# Mutating a minibinder against an Actinomyces recombinase domain

A tyrosine on one of the target's β-strands was the landmark of this site, with both a strand and a helix of the starting binder resting against it. The target was a resolvase/invertase-type recombinase catalytic domain-containing protein from Actinomyces, and the binder a 74-residue miniprotein. Every structure and binding effect described here was computed rather than measured.

Target sequence: MHTPEEIIIPGSRAIGYRRIIPDDSIASISRCCQQYSLNNIGLYYDLPDETAGIDRALHVAASPANNIRYLITPTIDHPTGGSQERYHRLIGALAATGLGLIITKPEPTLITVRSNT

Starting binder: KILEYDKEEKVFYIDKEGLRVAIHAEHISTKEDYEIIKKFVIKDFRIFLGKNDEEIDKELEEALKEAYEIVQNQ

Predicted complex (target, then binder):
Amino acid sequence: MHTPEEIIIPGSRAIGYRRIIPDDSIASISRCCQQYSLNNIGLYYDLPDETAGIDRALHVAASPANNIRYLITPTIDHPTGGSQERYHRLIGALAATGLGLIITKPEPTLITVRSNT
Amino acid sequence: KILEYDKEEKVFYIDKEGLRVAIHAEHISTKEDYEIIKKFVIKDFRIFLGKNDEEIDKELEEALKEAYEIVQNQ
Repeated sequence: MHTPEEIIIPGSRAIGYRRIIPDDSIASISRCCQQYSLNNIGLYYDLPDETAGIDRALHVAASPANNIRYLITPTIDHPTGGSQERYHRLIGALAATGLGLIITKPEPTLITVRSNT
Repeated sequence: KILEYDKEEKVFYIDKEGLRVAIHAEHISTKEDYEIIKKFVIKDFRIFLGKNDEEIDKELEEALKEAYEIVQNQ
């Protein structure tokens, strides 16, 4: 069984996520949404050492009724805080839901995680 | 009114001109944290909307103040 190559699908619904860190901004998320005509339906926040925002974002994205295809964030360090444990949990959540991850810096890059089952 | 509060999930939503921001109540539980969140939310709306609009800034500030007061009053 062949799976089609993953591309960013214009017009898709997406949610944004950022951690508040001093030297970062959401301009790359905005540009990505404009570039691919993405419907950003919400921007979720965390203070530097908190995870309630990313946990809530993933919970919302997992609901089929919301029809969310992408999570958009500037770098992988935003949702993971640089933690290998949080990285593995994020990858597990992406695999379980089929949610695509778009990293916007330096240029938009789509990361998809497939369940091998 | 641009502010919604989901009391069960403890999340505030602020929705203006096509950008919806979600802020967990615990992230505005102190004055210090509230001021940080307010500053970034206003800046992010300016970036996302591509304009500096004093009326939007005021509306956002009022909504965030209301959210903070809700958290403080339980």

That tyrosine was Tyr45. The binder's third strand paired with the target backbone at nearby Leu43, while its second helix lay across target Arg18, Ile20, Ile26 and Leu47. Each variant was built on and compared with the reference, meaning the best design so far, initially the starting binder. Mutations always refer to the binder.

## Val21 to Leu

Predicted binding was weaker with Leu in place of Val21. On the third strand, valine had rested against target Tyr45; leucine kept that contact and also reached target Leu43. The contacts did not explain the loss, though leucine lacks the β-branching that generally suits a strand.

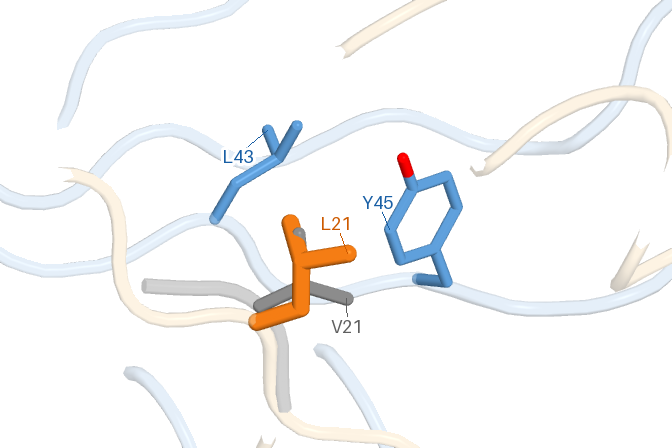
Val21 to Leu beside target Leu43 and Tyr45, with the old side chain in gray, the new one in orange and target residues in blue. The close-ups each come from a single predicted structure, whose polar contacts are dashed; some don't hold up in repeat predictions, and the text doesn't count them.

## Asp33 to Gln, Val41 to Met, Ile47 to Tyr

These second-helix mutations were predicted to weaken binding greatly. Gln33 only grazed target Leu47, and Met41 had little of valine's contact with target Tyr45. Tyr47 stayed against target Ile26 and Ala27 and added a backbone hydrogen bond with Ser30, but binder His27 lost its hydrogen bond to target Asp46. The larger side chains may have seated the helix less well.

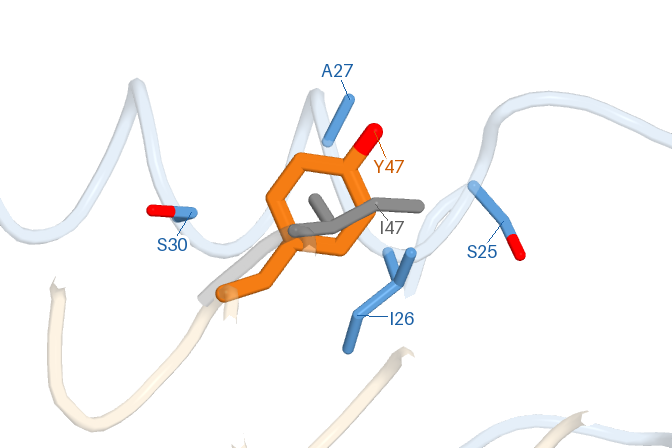
Ile47 to Tyr near target Ser25, Ile26, Ala27 and Ser30.

## Ala22 to Ile

Replacing Ala22 with Ile gave stronger predicted binding, and this variant became the reference. The strand residue kept its backbone hydrogen bond with target Leu43 and its contact with Tyr44, and now covered Gly42 as well. Glycine leaves room for a neighbor's side chain, so isoleucine plausibly filled space that alanine could not. Binder Val11 lost contact with target Arg56.

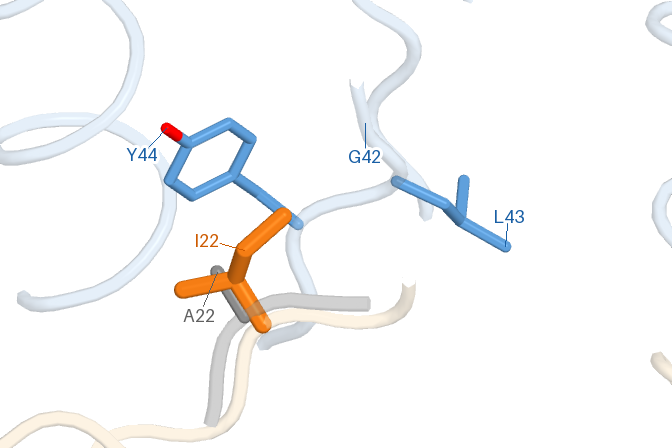
Ala22 to Ile alongside target Gly42, Leu43 and Tyr44.

## Glu26 to Gln, His27 to Arg, Phe48 to Leu

With these three mutations, predicted binding was far weaker, and the binder could not be placed reliably. In the first helix, Glu26 had sat near the like-charged target Glu50, while His27 had hydrogen-bonded to target Asp46 and touched Leu47 and Glu50. In the second, Phe48 had met target Ile26 and Ser30. The charge changes looked sensible for an acidic patch, but without a dependable structure the cause stayed unclear.

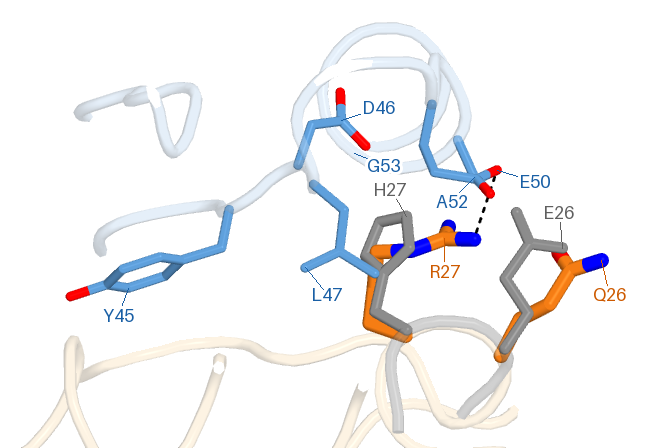
His27 to Arg and Glu26 to Gln, with target Tyr45, Asp46, Leu47, Glu50, Ala52 and Gly53.

## His24 to Pro, His27 to Ala

Swapping these histidines for Pro and Ala was predicted to strengthen binding, making a new reference. Pro24, on the third strand, kept the contact with target Ala52. Ala27 touched only target Leu47, giving up Asp46 and Glu50. Meanwhile, binder Ile22 gained a backbone hydrogen bond with target Tyr45. Smaller residues may have let the strands pair further, although neither mutation was tested alone.

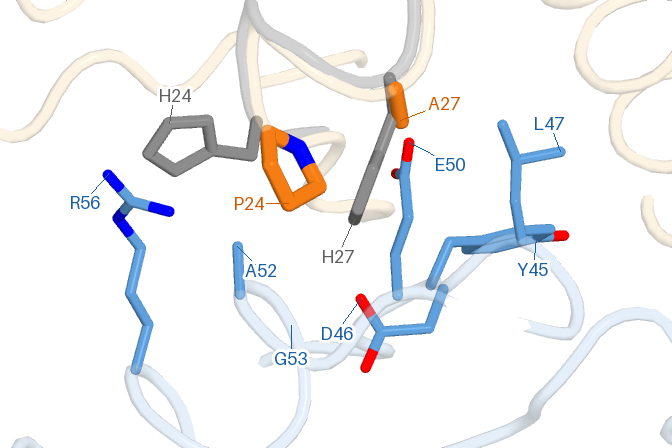
His27 to Ala and His24 to Pro, with target Tyr45, Asp46, Leu47, Glu50, Ala52, Gly53 and Arg56.

## Leu19 to Gln, Ala27 to Lys, Phe40 to Tyr

This combination came out weaker in predicted binding. Lys27 formed salt bridges with target Asp46 and Glu50, and Tyr40 added target Arg18 to its Ile20 contact, while Gln19 lost leucine's faint touch on target Ile26. However, binder Ile22 lost its backbone bond with target Tyr45, and binder Pro24 and Glu26 left target Ala52. Exposed salt bridges were perhaps poor compensation for shorter strand pairing.

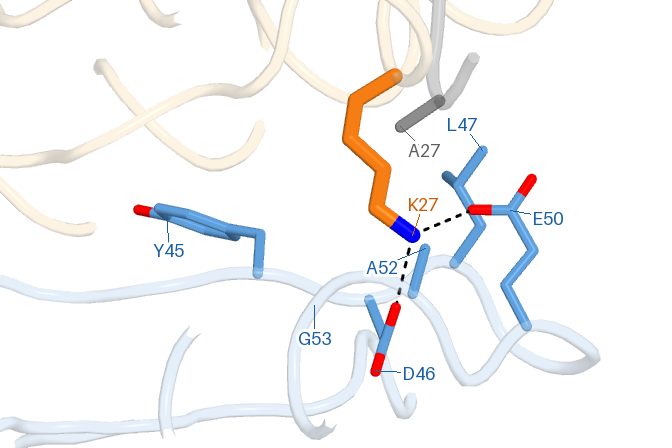
Ala27 to Lys amid target Tyr45, Asp46, Leu47, Glu50, Ala52 and Gly53.

## Ile22 to Tyr, Phe40 to Val, Val41 to Ile

Predicted binding became much weaker with this set. Tyr22 hydrogen-bonded to the backbone of target Ile41 but lost the side-chain contact with Leu43 and the backbone bond with Tyr45. On the helix, Val40 touched target Ile20 and Tyr45, and Ile41 stayed against Tyr45. Reduced pairing was again a possible cause, though the helix mutations could also have contributed.

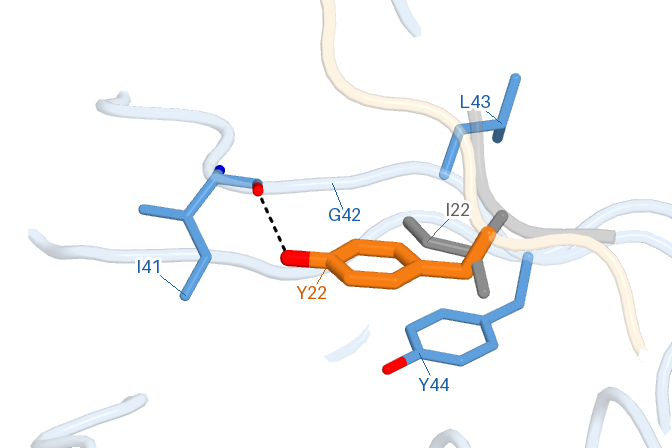
Ile22 to Tyr beside target Ile41, Gly42, Leu43 and Tyr44.

## Asp44 to Tyr

On its own, Asp44 to Tyr was predicted to weaken binding severely, leaving no trustworthy placement of the binder. From the second helix, the aspartate had made a salt bridge with target Arg18, hydrogen-bonded to Tyr45 and touched Ile26. A bulky, neutral ring could not supply that charge and probably did not fit the space.

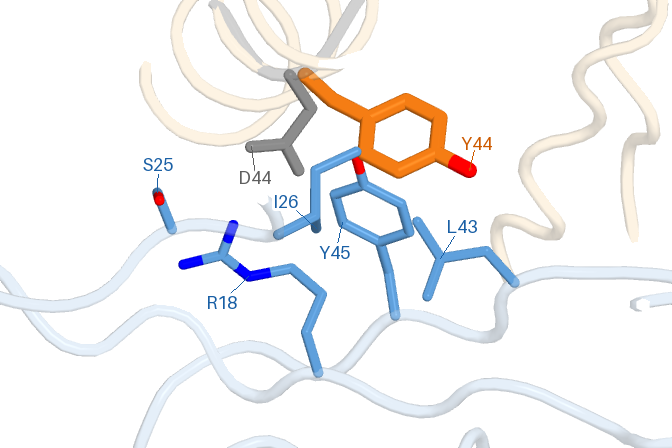
Asp44 to Tyr, laid onto the earlier design's pose, with target Arg18, Ser25, Ile26, Leu43 and Tyr45.

## Ile22 to Ala, Asp33 to Gly, Val41 to Lys

Together these made predicted binding far weaker, and no reliable complex emerged. Ile22 had covered target Gly42 through Tyr44, Asp33 had touched target Leu47, and Val41 had rested on target Tyr45. Returning to alanine undid an earlier gain, and lysine put a charge at a hydrophobic contact. Either might have mattered, and glycine's share was unknown.

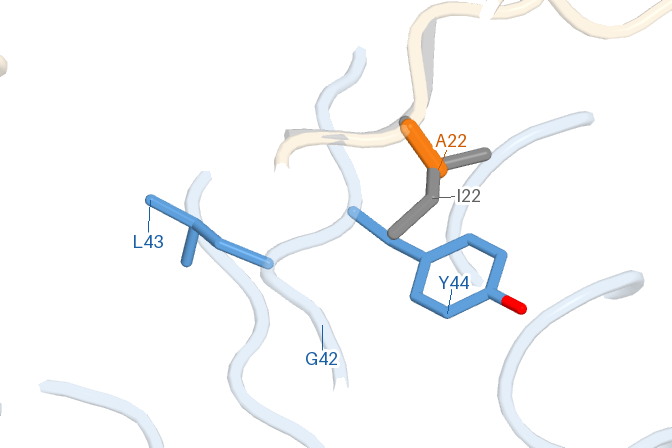
Ile22 to Ala, laid onto the earlier design's pose, with target Gly42, Leu43 and Tyr44.

## Glu9 to Asn, Ile22 to Asn, Phe40 to Met

The outcome was much weaker predicted binding. Asn9, in a loop, made a backbone hydrogen bond with target Arg56, and Met40 kept the contact with target Ile20. Asn22 hydrogen-bonded to the target Leu43 backbone but lost Gly42 and the pairing with Tyr45. Binder Ala27 and Ile36 also came away from target Leu47. A short polar side chain may have covered the target strand poorly.

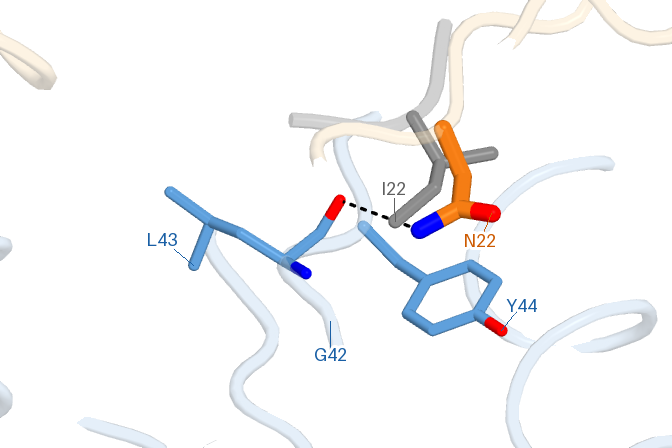
Ile22 to Asn next to target Gly42, Leu43 and Tyr44.

## Lys10 to Gly, Ile22 to Pro

This pair was predicted to weaken binding drastically, and the binder's position became uncertain. Lys10, on the second strand, had made no consistent target contact, whereas Ile22 had paired with target Leu43 and Tyr45. Proline has no backbone NH to donate, which made it the likelier cause, though glycine could have destabilized the binder's sheet.

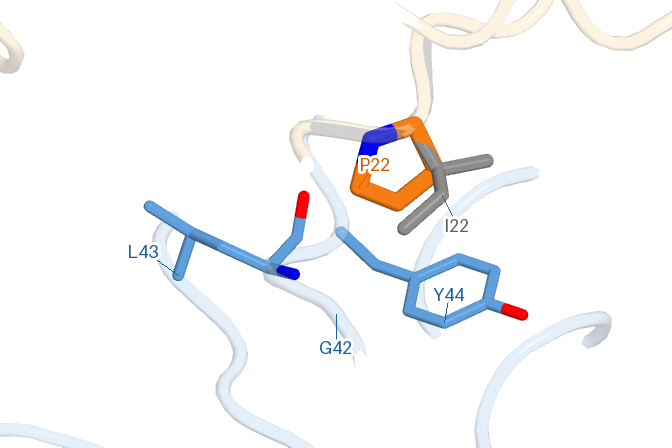
Ile22 to Pro, laid onto the earlier design's pose, with target Gly42, Leu43 and Tyr44.

## Pro24 to Thr, Ile47 to Tyr

Predicted binding was far weaker for this double mutant. Thr24 still met target Ala52, while Tyr47 kept target Ala27 but lost Ile26. Binder Ile22 also lost its backbone bond with target Tyr45. Proline may have helped hold the paired geometry, but Tyr47 had appeared in an earlier poor variant too, so the blame could not be assigned.

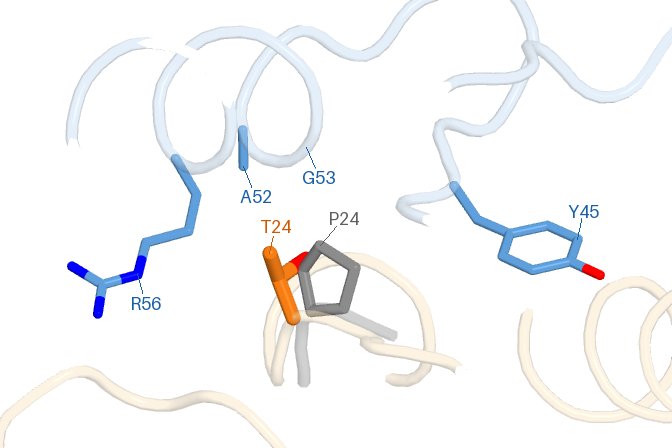
Pro24 to Thr near target Tyr45, Ala52, Gly53 and Arg56.

## Ile22 to Leu, Asp33 to Glu, Phe48 to Leu

These fairly conservative mutations gave weaker predicted binding. Leu22 preserved backbone pairing with target Leu43 and Tyr45, though its side chain no longer touched Leu43. Glu33 kept both the target Leu47 contact and the negative charge near Glu50. Leu48, like phenylalanine, only brushed the target. Such small contact changes offered no clear explanation.

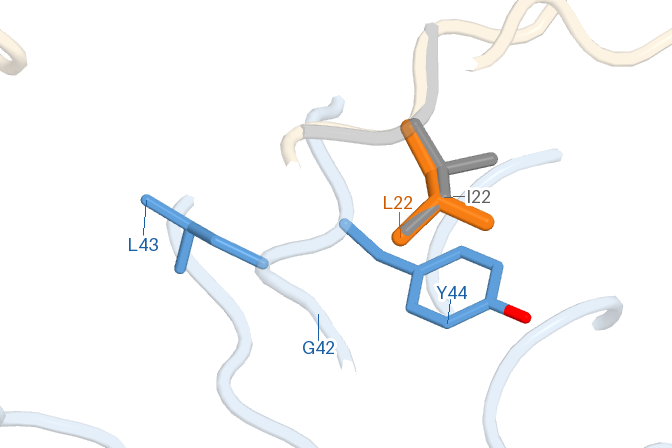
Ile22 to Leu against target Gly42, Leu43 and Tyr44.

## Ile22 to Arg, Asp33 to Gly, Ile36 to Leu

Predicted binding was stronger with this trio, which became the reference. Arg22 retained isoleucine's contacts and backbone pairing and added a hydrogen bond to the backbone of target Ile41. Arginine's long aliphatic stem can cover a strand while its tip reaches a polar partner. Gly33 removed a negative charge near target Glu50, and Leu36 maintained contact with target Leu47. Binder Arg20 also gained hydrogen bonds to target Asn39 and the Asn40 backbone. Any of these changes could have contributed.

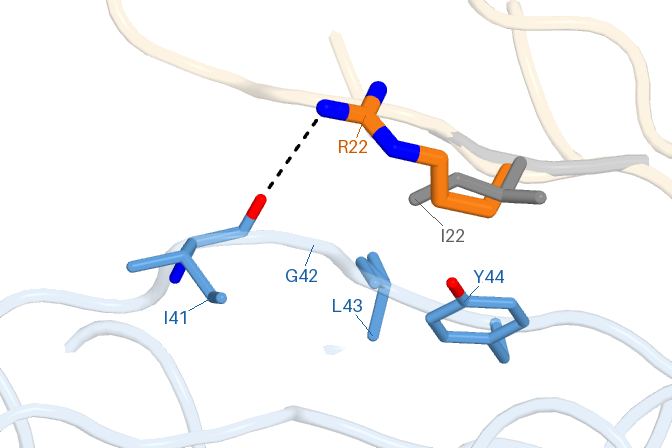
Ile22 to Arg along target Ile41, Gly42, Leu43 and Tyr44.

## Arg22 to His, Pro24 to Ala, Leu36 to Thr

These mutations were predicted to weaken binding sharply, and the binder shifted on the target. His22 hydrogen-bonded to target Tyr44 and still paired with Leu43, but lost Ile41, Gly42 and Tyr45. Ala24 gave up proline's contacts with target Ala52 and Gly53, while Thr36 touched target Ile20 and Leu47. Binder Arg20 lost its bonds to target Asn39 and Asn40, suggesting that the strand had loosened at both ends.

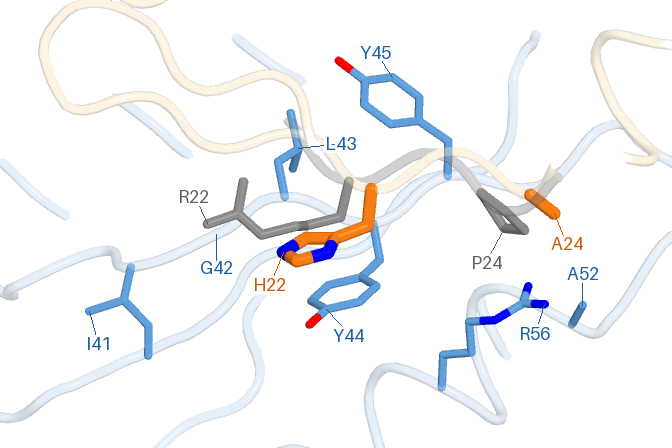
Arg22 to His and Pro24 to Ala, with target Ile41, Gly42, Leu43, Tyr44, Tyr45, Ala52 and Arg56.

## Glu9 to His, Val21 to Ile, Phe40 to His

Predicted binding was essentially unchanged by this set, so the reference stayed. His9 traded a salt bridge with target Arg56 for a hydrogen bond. His40 kept target Ile20 and hydrogen-bonded to Arg18. Ile21 touched target Leu43 and Tyr45, as leucine had, but retained β-branching. These positions seemed tolerant, although gains and losses might have canceled.

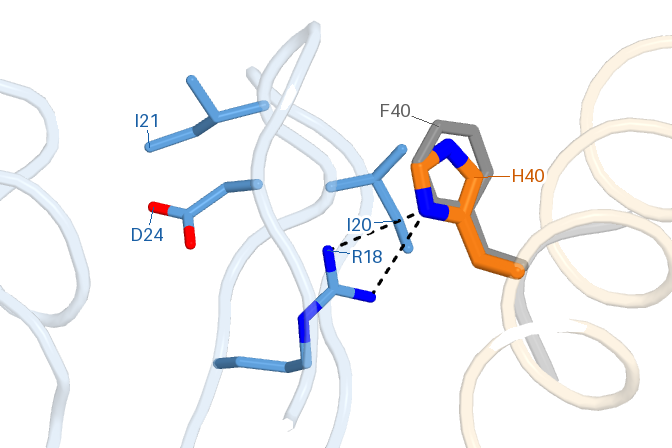
Phe40 to His near target Arg18, Ile20, Ile21 and Asp24.

## The best design and what the target wanted

The best design carried Ala22 to Arg, His24 to Pro, His27 to Ala, Asp33 to Gly and Ile36 to Leu. Its predicted binding was far stronger than the starting binder's, with a confidently modelled interface.

Final binder: KILEYDKEEKVFYIDKEGLRVRIPAEAISTKEGYELIKKFVIKDFRIFLGKNDEEIDKELEEALKEAYEIVQNQ

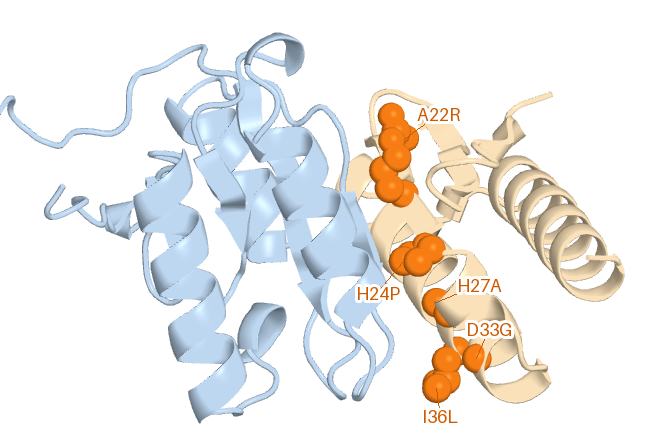
The final complex, with the target in pale blue, the binder in pale orange and side chains that differ from the start as orange spheres.

The predictions favored a binder strand paired with target Leu43 and Tyr45. Binder position 22 did best with a side chain covering target Gly42 through Tyr44, either isoleucine or, in the best combination, arginine. Around it, they favored Arg20 reaching target Asn39 and Asn40, a β-branched residue at 21, and Pro24 together with a small residue at 27.

On the second helix, the clearest preference was for Asp44, which engaged target Arg18 and Tyr45. The best design also kept hydrophobic side chains at 36, 37, 41 and 47 against target Ile20, Ala27, Tyr45 and Leu47, and had no negative charge at 33.

The predictions argued against leucine at binder position 21 and tyrosine at 44. Less certainly, because these came only in combinations, they disfavored proline or short polar residues at 22, long side chains at 41, tyrosine at 47, and added salt bridges that came at the expense of strand pairing.